# Reading a nanobody interface on a thioredoxin family protein

A tryptophan, the last residue of the target sequence, lends its broad ring to the site examined here. The target is a thioredoxin family protein from a Thermoplasmatota archaeon, and the binder is a nanobody.

Target sequence: MNNTSKDHVSQITDESFRSFIKENNKVIVLCVRHNCPYCNQYLPIVSTIAQEMDDTSFAQINISKNKKTAKNLNIRIVPTLIIFQNGKVKKGIIGMKSKGTTEKEIRLAFANTFW

Starting nanobody: QVQLVETGGGLVQAGGSLRLSCATSGFSIEFAILGWYRQAPGKERELVASIRGFDDTKYADSVKGRFTISRDNAKNTISLEMNSLKPDDTAVYYCNIRSPPYPDIDNWGQGTQVTVSS

The predicted pose of the binder on its target:
Amino acid sequence: MNNTSKDHVSQITDESFRSFIKENNKVIVLCVRHNCPYCNQYLPIVSTIAQEMDDTSFAQINISKNKKTAKNLNIRIVPTLIIFQNGKVKKGIIGMKSKGTTEKEIRLAFANTFW
Amino acid sequence: QVQLVETGGGLVQAGGSLRLSCATSGFSIEFAILGWYRQAPGKERELVASIRGFDDTKYADSVKGRFTISRDNAKNTISLEMNSLKPDDTAVYYCNIRSPPYPDIDNWGQGTQVTVSS
């Protein structure tokens, strides 16, 4: 089954993670796992934000099925949202947050030109 | 616990070369912000070189063309190749890691002395 859904949050894997963050300027990756109630609550919130941010590429990754990426990002808590720009980690948001807090953190991370 | 250990410092004549190494443990360095800093006596610690993302490097103007930062993600090591050394490069060199998703990973090594004689 291929991932051709019109979702604003792409599903990515160990095989597609690096190309996704390299080939897109502004990237948000939501790290989740199977059987995670806070992940299930947060995904609709993140999906709503994705619909509102046309200039940003949103993805989710299941770290239980994608252990290489989980290790390489040092993921210890889910849900965790990681903000990339130009292939570089800018910031992480650990745990579920409100829509307003999540949007604010994303906007602040992209506004910061500190390298 | 997150640990960083610098090695490879020493005494070298001007024009010589050294290779510093920073062994890291307890985390993956692949998406961290990695750097080498130096501090001479009576001066503030200054950035020498950094590497992040897909090998995006930055260098202080004073070392550009002479120093090269690199990393080995499989060995969890960060290196600084130093060529054409000058007495002004004399300092304690520190490796540094920052990991924005997990600031408790942020750390400094203990430092390694580099002394360049004329």
């Amino acid at each position: 089954m291929n991932n051709t859904s019109k979702d604003h949050v792409s599903q990515i894997t160990d095989e597609s993670f690096r190309s996704f963050i390299k080939e897109n300027n502004k990237v948000i990756v939501l790290c989740v796992r199977h059987n995670c109630p806070y992940c299930n609550q947060y995904l609709p919130i993140v999906s709503t934000i994705a619909q509102e941010m046309d200039d940003t590429s949103f993805a989710q990754i299941n770290i239980s099925k994608n252990k290489k990426t989980a290790k390489n990002l040092n993921i210890r808590i889910v849900p965790t949202l990681i903000i990339f720009q130009n292939g570089k980690v800018k910031k992480g948001i650990i745990g579920m947050k409100s829509k307003g807090t999540t949007e604010k953190e994303i906007r602040l991370a992209f506004a910061n030109t500190f390298w | 616990q997150v640990q960083l250990v610098e090695t490879g410092g020493g005494l070298v004549q001007a024009g010589g070369s050294l290779r510093l190494s920073c062994a890291t443990s307890g985390f993956s360095i692949e998406f961290a912000i990695l750097g080498w800093y130096r501090q001479a006596p009576g001066k503030e610690r200054e950035l020498v070189a950094s590497i992040r993302g897909f090998d995006d490097t930055k260098y202080a103007d004073s070392v550009k063309g002479r120093f090269t930062i690199s990393r080995d993600n499989a060995k969890n090591t960060i290196s600084l190749e130093m060529n054409s050394l000058k007495p002004d490069d004399t300092a304690v060199y520190y490796c540094n890691i920052r990991s924005p998703p997990y600031p408790d990973i942020d750390n400094w090594g203990q430092g390694t002395q580099v002394t360049v004689s004329s």

All structures and outcomes were computed, and none was confirmed by experiment. Numbering runs sequentially along each chain, not by an antibody scheme. Every substitution was made in the nanobody, and each mutant was compared with the incumbent, the best design up to that point.

## Ile105Phe

Ile105, in CDR3, rested against target Asn74. Predicted affinity improved with phenylalanine, and the mutant became the incumbent. Phe105 made no steady target contact, but nanobody Phe27 now met Asn74, and nanobody Tyr102 hydrogen-bonded to that residue's backbone. Although a salt bridge to target Arg76 and some Tyr102 packing disappeared, the loops may have settled more favorably.

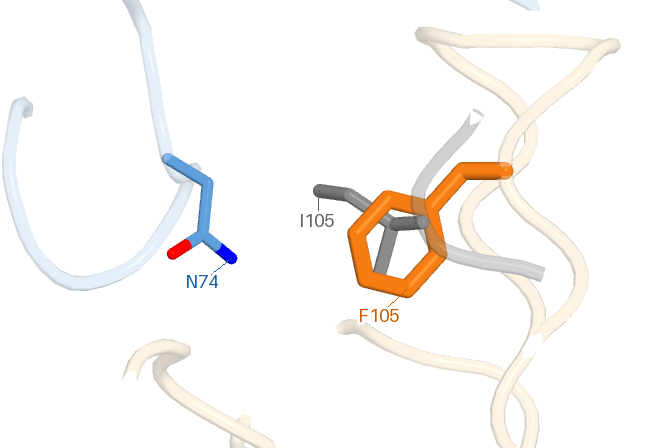
Ile105Phe near target Asn74, with the old side chain gray, the new one orange and target residues blue. Only one of the repeated predictions is pictured each time, with dashes for its possible hydrogen bonds; only those that persist from model to model count as bonds in the text.

## Arg52Tyr

Arg52, in CDR2, lay against target Lys88 and Trp115 and hydrogen-bonded to the backbones of target Val89 and Trp115. With tyrosine, modelled binding showed a loss relative to the incumbent. Tyr52 retained only the Lys88 contact, and nanobody Asp56 lost its salt bridge to that lysine. These losses probably outweighed new contacts in CDR3.

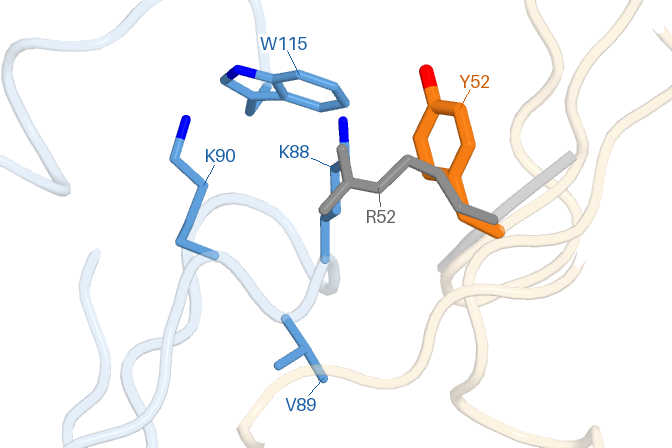
Arg52Tyr with target Lys88, Val89, Lys90 and Trp115.

## Arg52Gly

The same arginine, spanning target Lys88, Val89 and Trp115, was next replaced by glycine. This was a large loss for predicted binding. Gly52 held no lasting contact, suggesting that the position needed a side chain to fill the space.

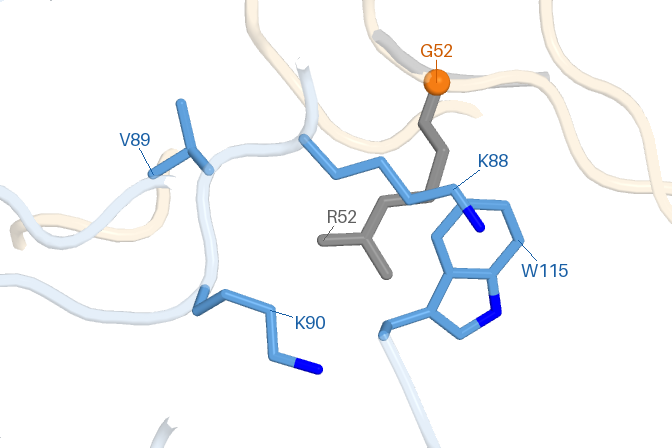
Arg52Gly with target Lys88, Val89, Lys90 and Trp115.

## Ser50Asn

Ser50, in CDR2, sat against target Trp115. The asparagine mutant was predicted to bind more weakly than the incumbent. Asn50 did not keep that contact, perhaps because its larger amide fitted poorly beside the tryptophan.

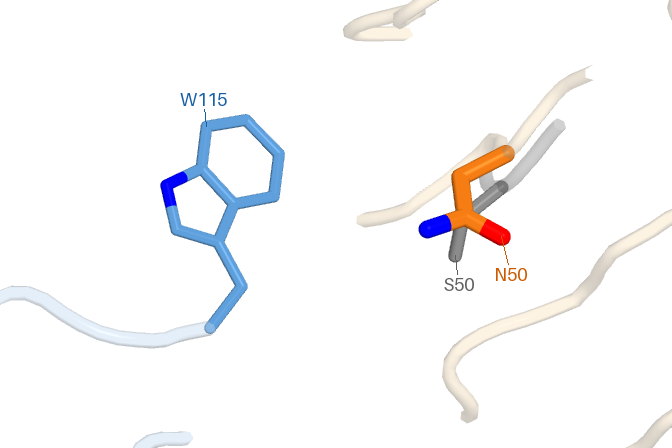
Ser50Asn beside target Trp115.

## Gly53Tyr

Gly53, in CDR2, only grazed target Gly87 and Lys88. Computed affinity declined sharply with tyrosine. The new ring reached target Ile21, while neighboring nanobody Phe54 lost both Ile21 and target Arg18. The added bulk apparently displaced a useful neighbor.

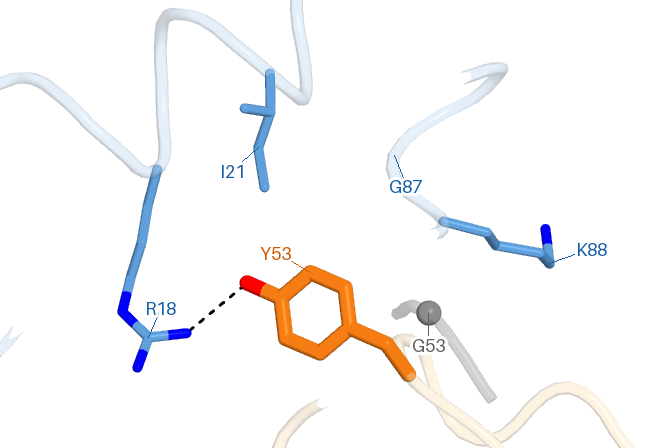
Gly53Tyr with target Arg18, Ile21, Gly87 and Lys88.

## Ser28Ile and Asp56Glu

Ser28, in CDR1, touched target Asn72 and hydrogen-bonded through its backbone to target Asn74; Asp56, in CDR2, formed a salt bridge with target Lys88. Changing both gave a large modelled loss relative to the incumbent. Glu56 preserved the bridge, while Ile28 touched target Lys71 and Asn72 but lost the hydrogen bond. That loss may have mattered, though neither substitution was tested alone.

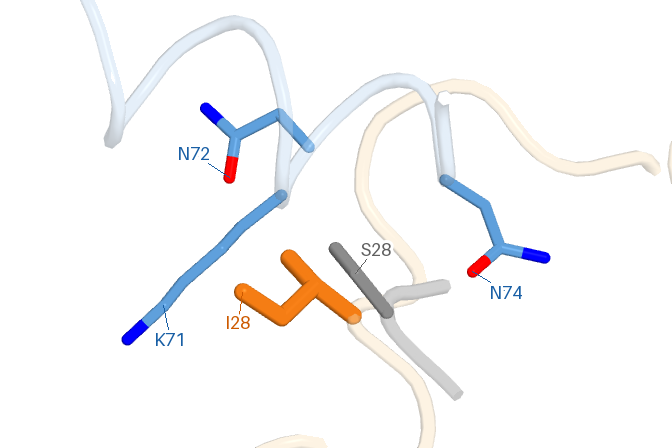
Ser28Ile with target Lys71, Asn72 and Asn74.

## Arg52Tyr and Pro101Ile

The tyrosine substitution at Arg52, which contacted target Lys88, Val89 and Trp115, was now paired with isoleucine at CDR3 Pro101, which touched target Ile82 and Val89. The pair was a gain for predicted binding, and both were carried forward.

Ile101 added target Leu73 to the proline's contacts, a sensible match of hydrophobic side chains. Tyr52 this time held Lys88 and Trp115 and hydrogen-bonded to the Val89 backbone. Since tyrosine alone had fared worse, Ile101 probably helped, either directly or by changing how the ring sat.

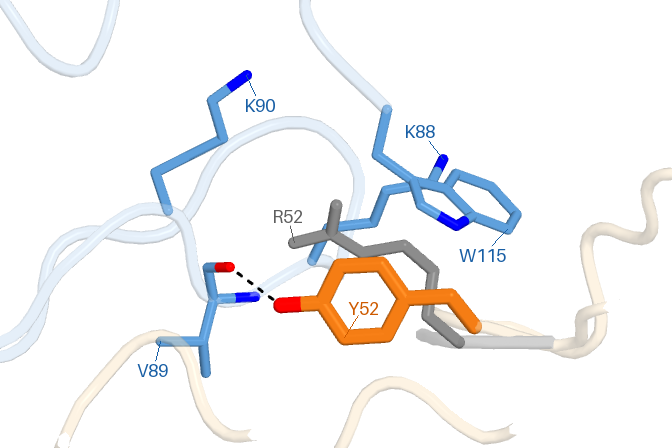
Arg52Tyr with target Lys88, Val89, Lys90 and Trp115.

## Tyr102Ser

Tyr102, in CDR3, leaned on target Asn74 and hydrogen-bonded to its backbone. The serine mutant's predicted binding was far weaker than the incumbent's. Ser102 lost both interactions, presumably because it carried its hydroxyl on too short a side chain.

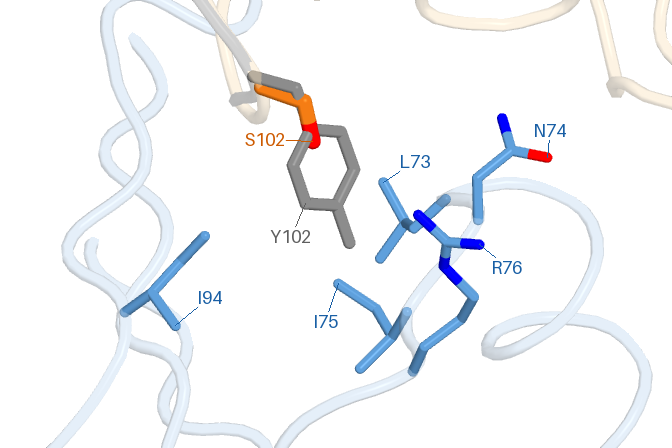
Tyr102Ser with target Leu73, Asn74, Ile75, Arg76 and Ile94.

## Phe31Leu and Arg98Phe

Phe31, in CDR1, nestled among target Phe17, Ile21, Asn72, Leu73, Phe84 and Val89, while Arg98, in CDR3, brushed target Trp115. Predicted affinity declined when both were replaced. Leu31 no longer reached Ile21, Phe84 or Val89, Phe98 found no steady partner, and nanobody Tyr52 lost its hold on Val89 and Trp115. An underfilled hydrophobic pocket was a plausible cause, but the two effects could not be separated.

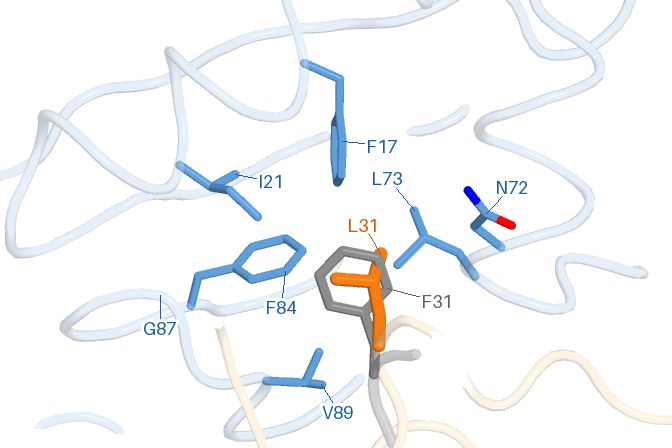
Phe31Leu with target Phe17, Ile21, Asn72, Leu73, Phe84, Gly87 and Val89.

## Asp104Ser

Asp104, in CDR3, had by now no steady contact with the target. Serine gave modelled binding roughly at parity with the incumbent and was not retained. It too stayed clear of the target, so the charge seemed dispensable here.

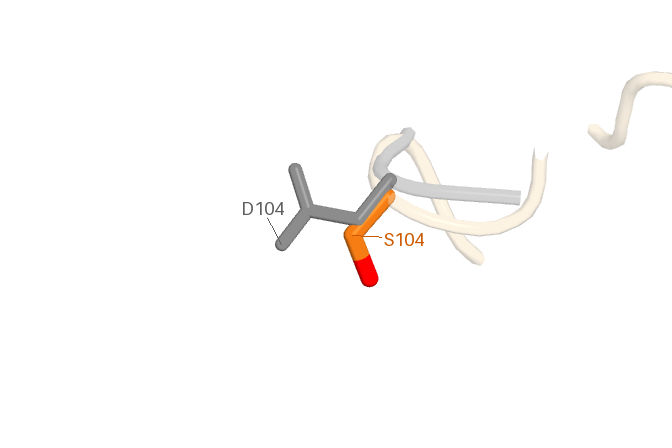
Asp104Ser, with no target residue close enough to be drawn.

## Gly26Tyr and Tyr52Ile

Gly26, in CDR1, made no regular target contact, whereas Tyr52 engaged target Lys88, Trp115 and the Val89 backbone. The double substitution was a large loss for predicted binding. Ile52 touched Lys88, Trp115 and target Phe114 but lost Val89, and Tyr26 stayed off the target. Isoleucine may have been a poor substitute for a flat ring, or replacing glycine may have strained CDR1.

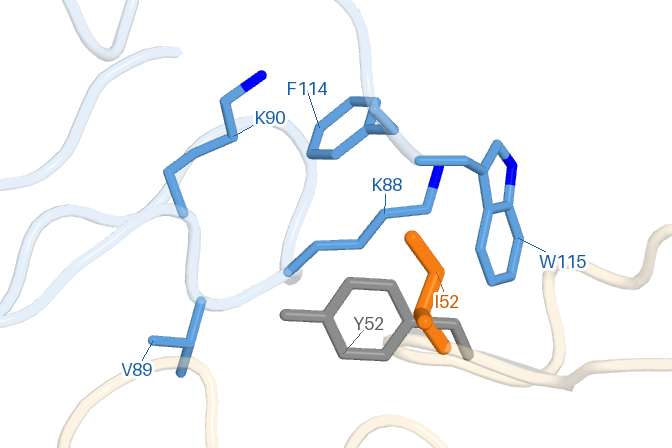
Tyr52Ile with target Lys88, Val89, Lys90, Phe114 and Trp115.

## Tyr52Phe

This substitution removed only the hydroxyl from Tyr52, which lay against target Lys88 and Trp115 and hydrogen-bonded to the target Val89 backbone. The mutant was predicted to bind more strongly and became the incumbent. Phe52 gave up the hydrogen bond but packed against Lys88, Val89, Trp115 and target Phe114. Close nonpolar packing appeared to be worth more than that bond, since burying a hydroxyl also means stripping it of water.

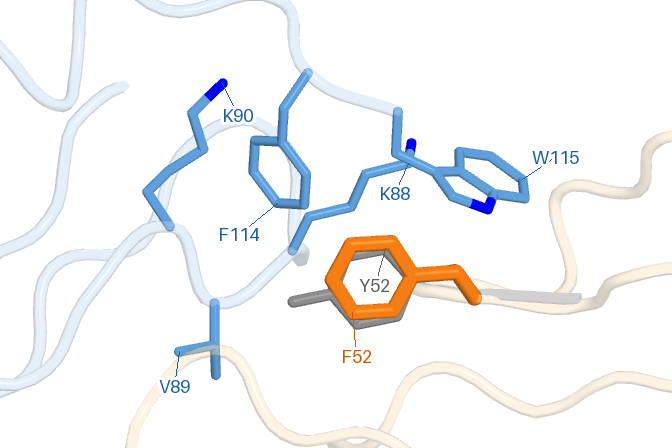
Tyr52Phe with target Lys88, Val89, Lys90, Phe114 and Trp115.

## Ser50Glu and Gly53Asn

Ser50 now both touched and hydrogen-bonded to target Trp115, while Gly53 skimmed target Gly87 and Lys88. Computed affinity fell steeply when both were changed. Asn53 contacted Lys88 and hydrogen-bonded to the target Val89 backbone, but Glu50 scarcely met Trp115, and nanobody Phe52, Phe54 and Lys58 each lost an interaction. Both positions had already fared badly with larger residues, so crowding at either was plausible.

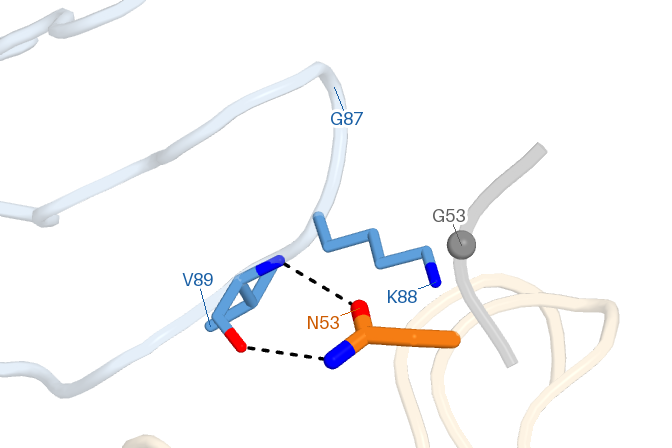
Gly53Asn with target Gly87, Lys88 and Val89.

## Ser28Thr

Ser28 touched target Asn72, hydrogen-bonded to its backbone, and used its own backbone to bond to target Asn74. Threonine left modelled binding about level with the incumbent, which stayed in place. Thr28 bonded to the backbone of target Lys71 instead of Asn72 and kept the other contacts, apparently an even exchange.

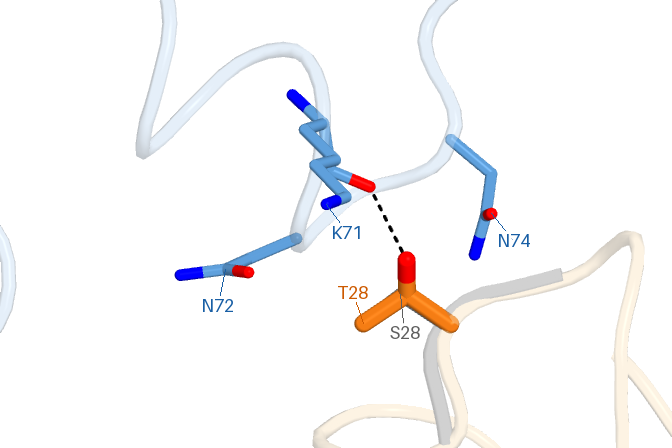
Ser28Thr with target Lys71, Asn72 and Asn74.

## Ser28Tyr

The same serine, hydrogen-bonded to target Asn72 and Asn74, was then replaced by tyrosine. This was a loss for predicted binding. Tyr28 spread across target Phe17, Arg18, Lys68, Thr69, Asn72 and Leu73, but its Asn74 bond vanished, and nanobody Glu30 and Phe31 lost their interactions with Asn72. The ring seemed to win its contacts by shifting CDR1 out of a better arrangement.

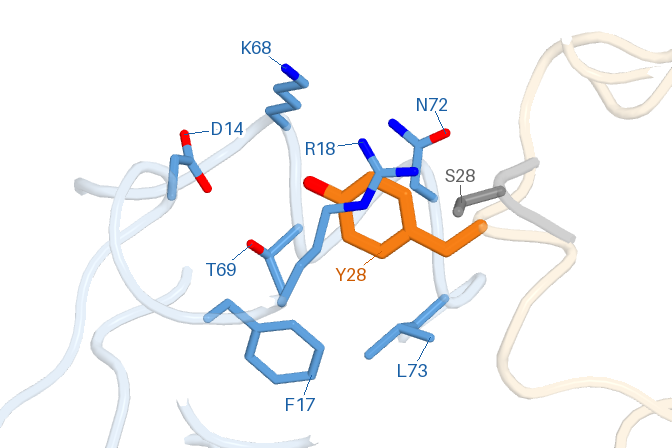
Ser28Tyr, with the old binder laid onto the new pose, beside target Asp14, Phe17, Arg18, Lys68, Thr69, Asn72 and Leu73.

## Pro100Leu

Pro100, in CDR3, rested on target Val89 and Lys90. The leucine mutant's predicted binding was on par with the incumbent's, and it was not adopted. Leu100 kept both contacts and added a backbone hydrogen bond to target Gly92. Nanobody Phe31 lost Val89 and Ile101 lost Gly92, which may have cancelled the benefit.

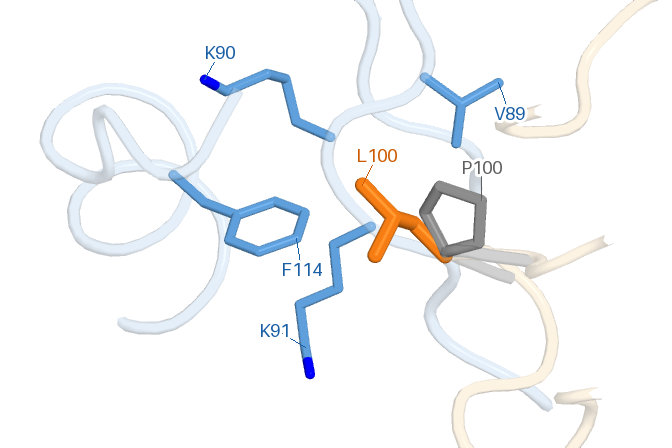
Pro100Leu with target Val89, Lys90, Lys91 and Phe114.

## What this target wants from a binder

The best design carried Arg52Phe (reached by way of tyrosine), Pro101Ile and Ile105Phe. It was predicted to bind far better than the starting nanobody, with a confidently modelled interface.

Final nanobody: QVQLVETGGGLVQAGGSLRLSCATSGFSIEFAILGWYRQAPGKERELVASIFGFDDTKYADSVKGRFTISRDNAKNTISLEMNSLKPDDTAVYYCNIRSPIYPDFDNWGQGTQVTVSS

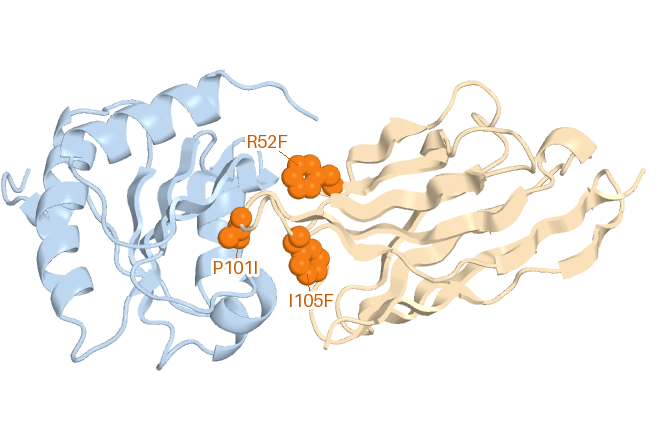
The final complex, with the target pale blue, the nanobody pale orange and the side chains that differ from the start as orange spheres.

The predictions favored hydrophobic packing at the center of the site. Nanobody Phe52 lay against target Val89, Phe114 and Trp115, Phe31 filled the pocket around target Phe17, Ile21 and Phe84, and Ile101 covered target Ile82 and Val89. The support for Phe31 and Ile101 came only from paired substitutions. Phe105 seemed to help indirectly.

Around that center, the models favored a long side chain able to hydrogen-bond, Tyr102, at target Asn74, and a small hydroxyl-bearing residue at nanobody position 28. Nanobody Glu30 and Asp56 formed salt bridges with target Arg18 and Lys88, though neither was tested alone. Nanobody positions 100 and 104 tolerated the changes tried.

The predictions argued against enlarging nanobody Ser50 or Gly53, cutting positions 52 or 102 down to small residues, and adding bulk, as at position 28, that gained contacts at its neighbors' expense.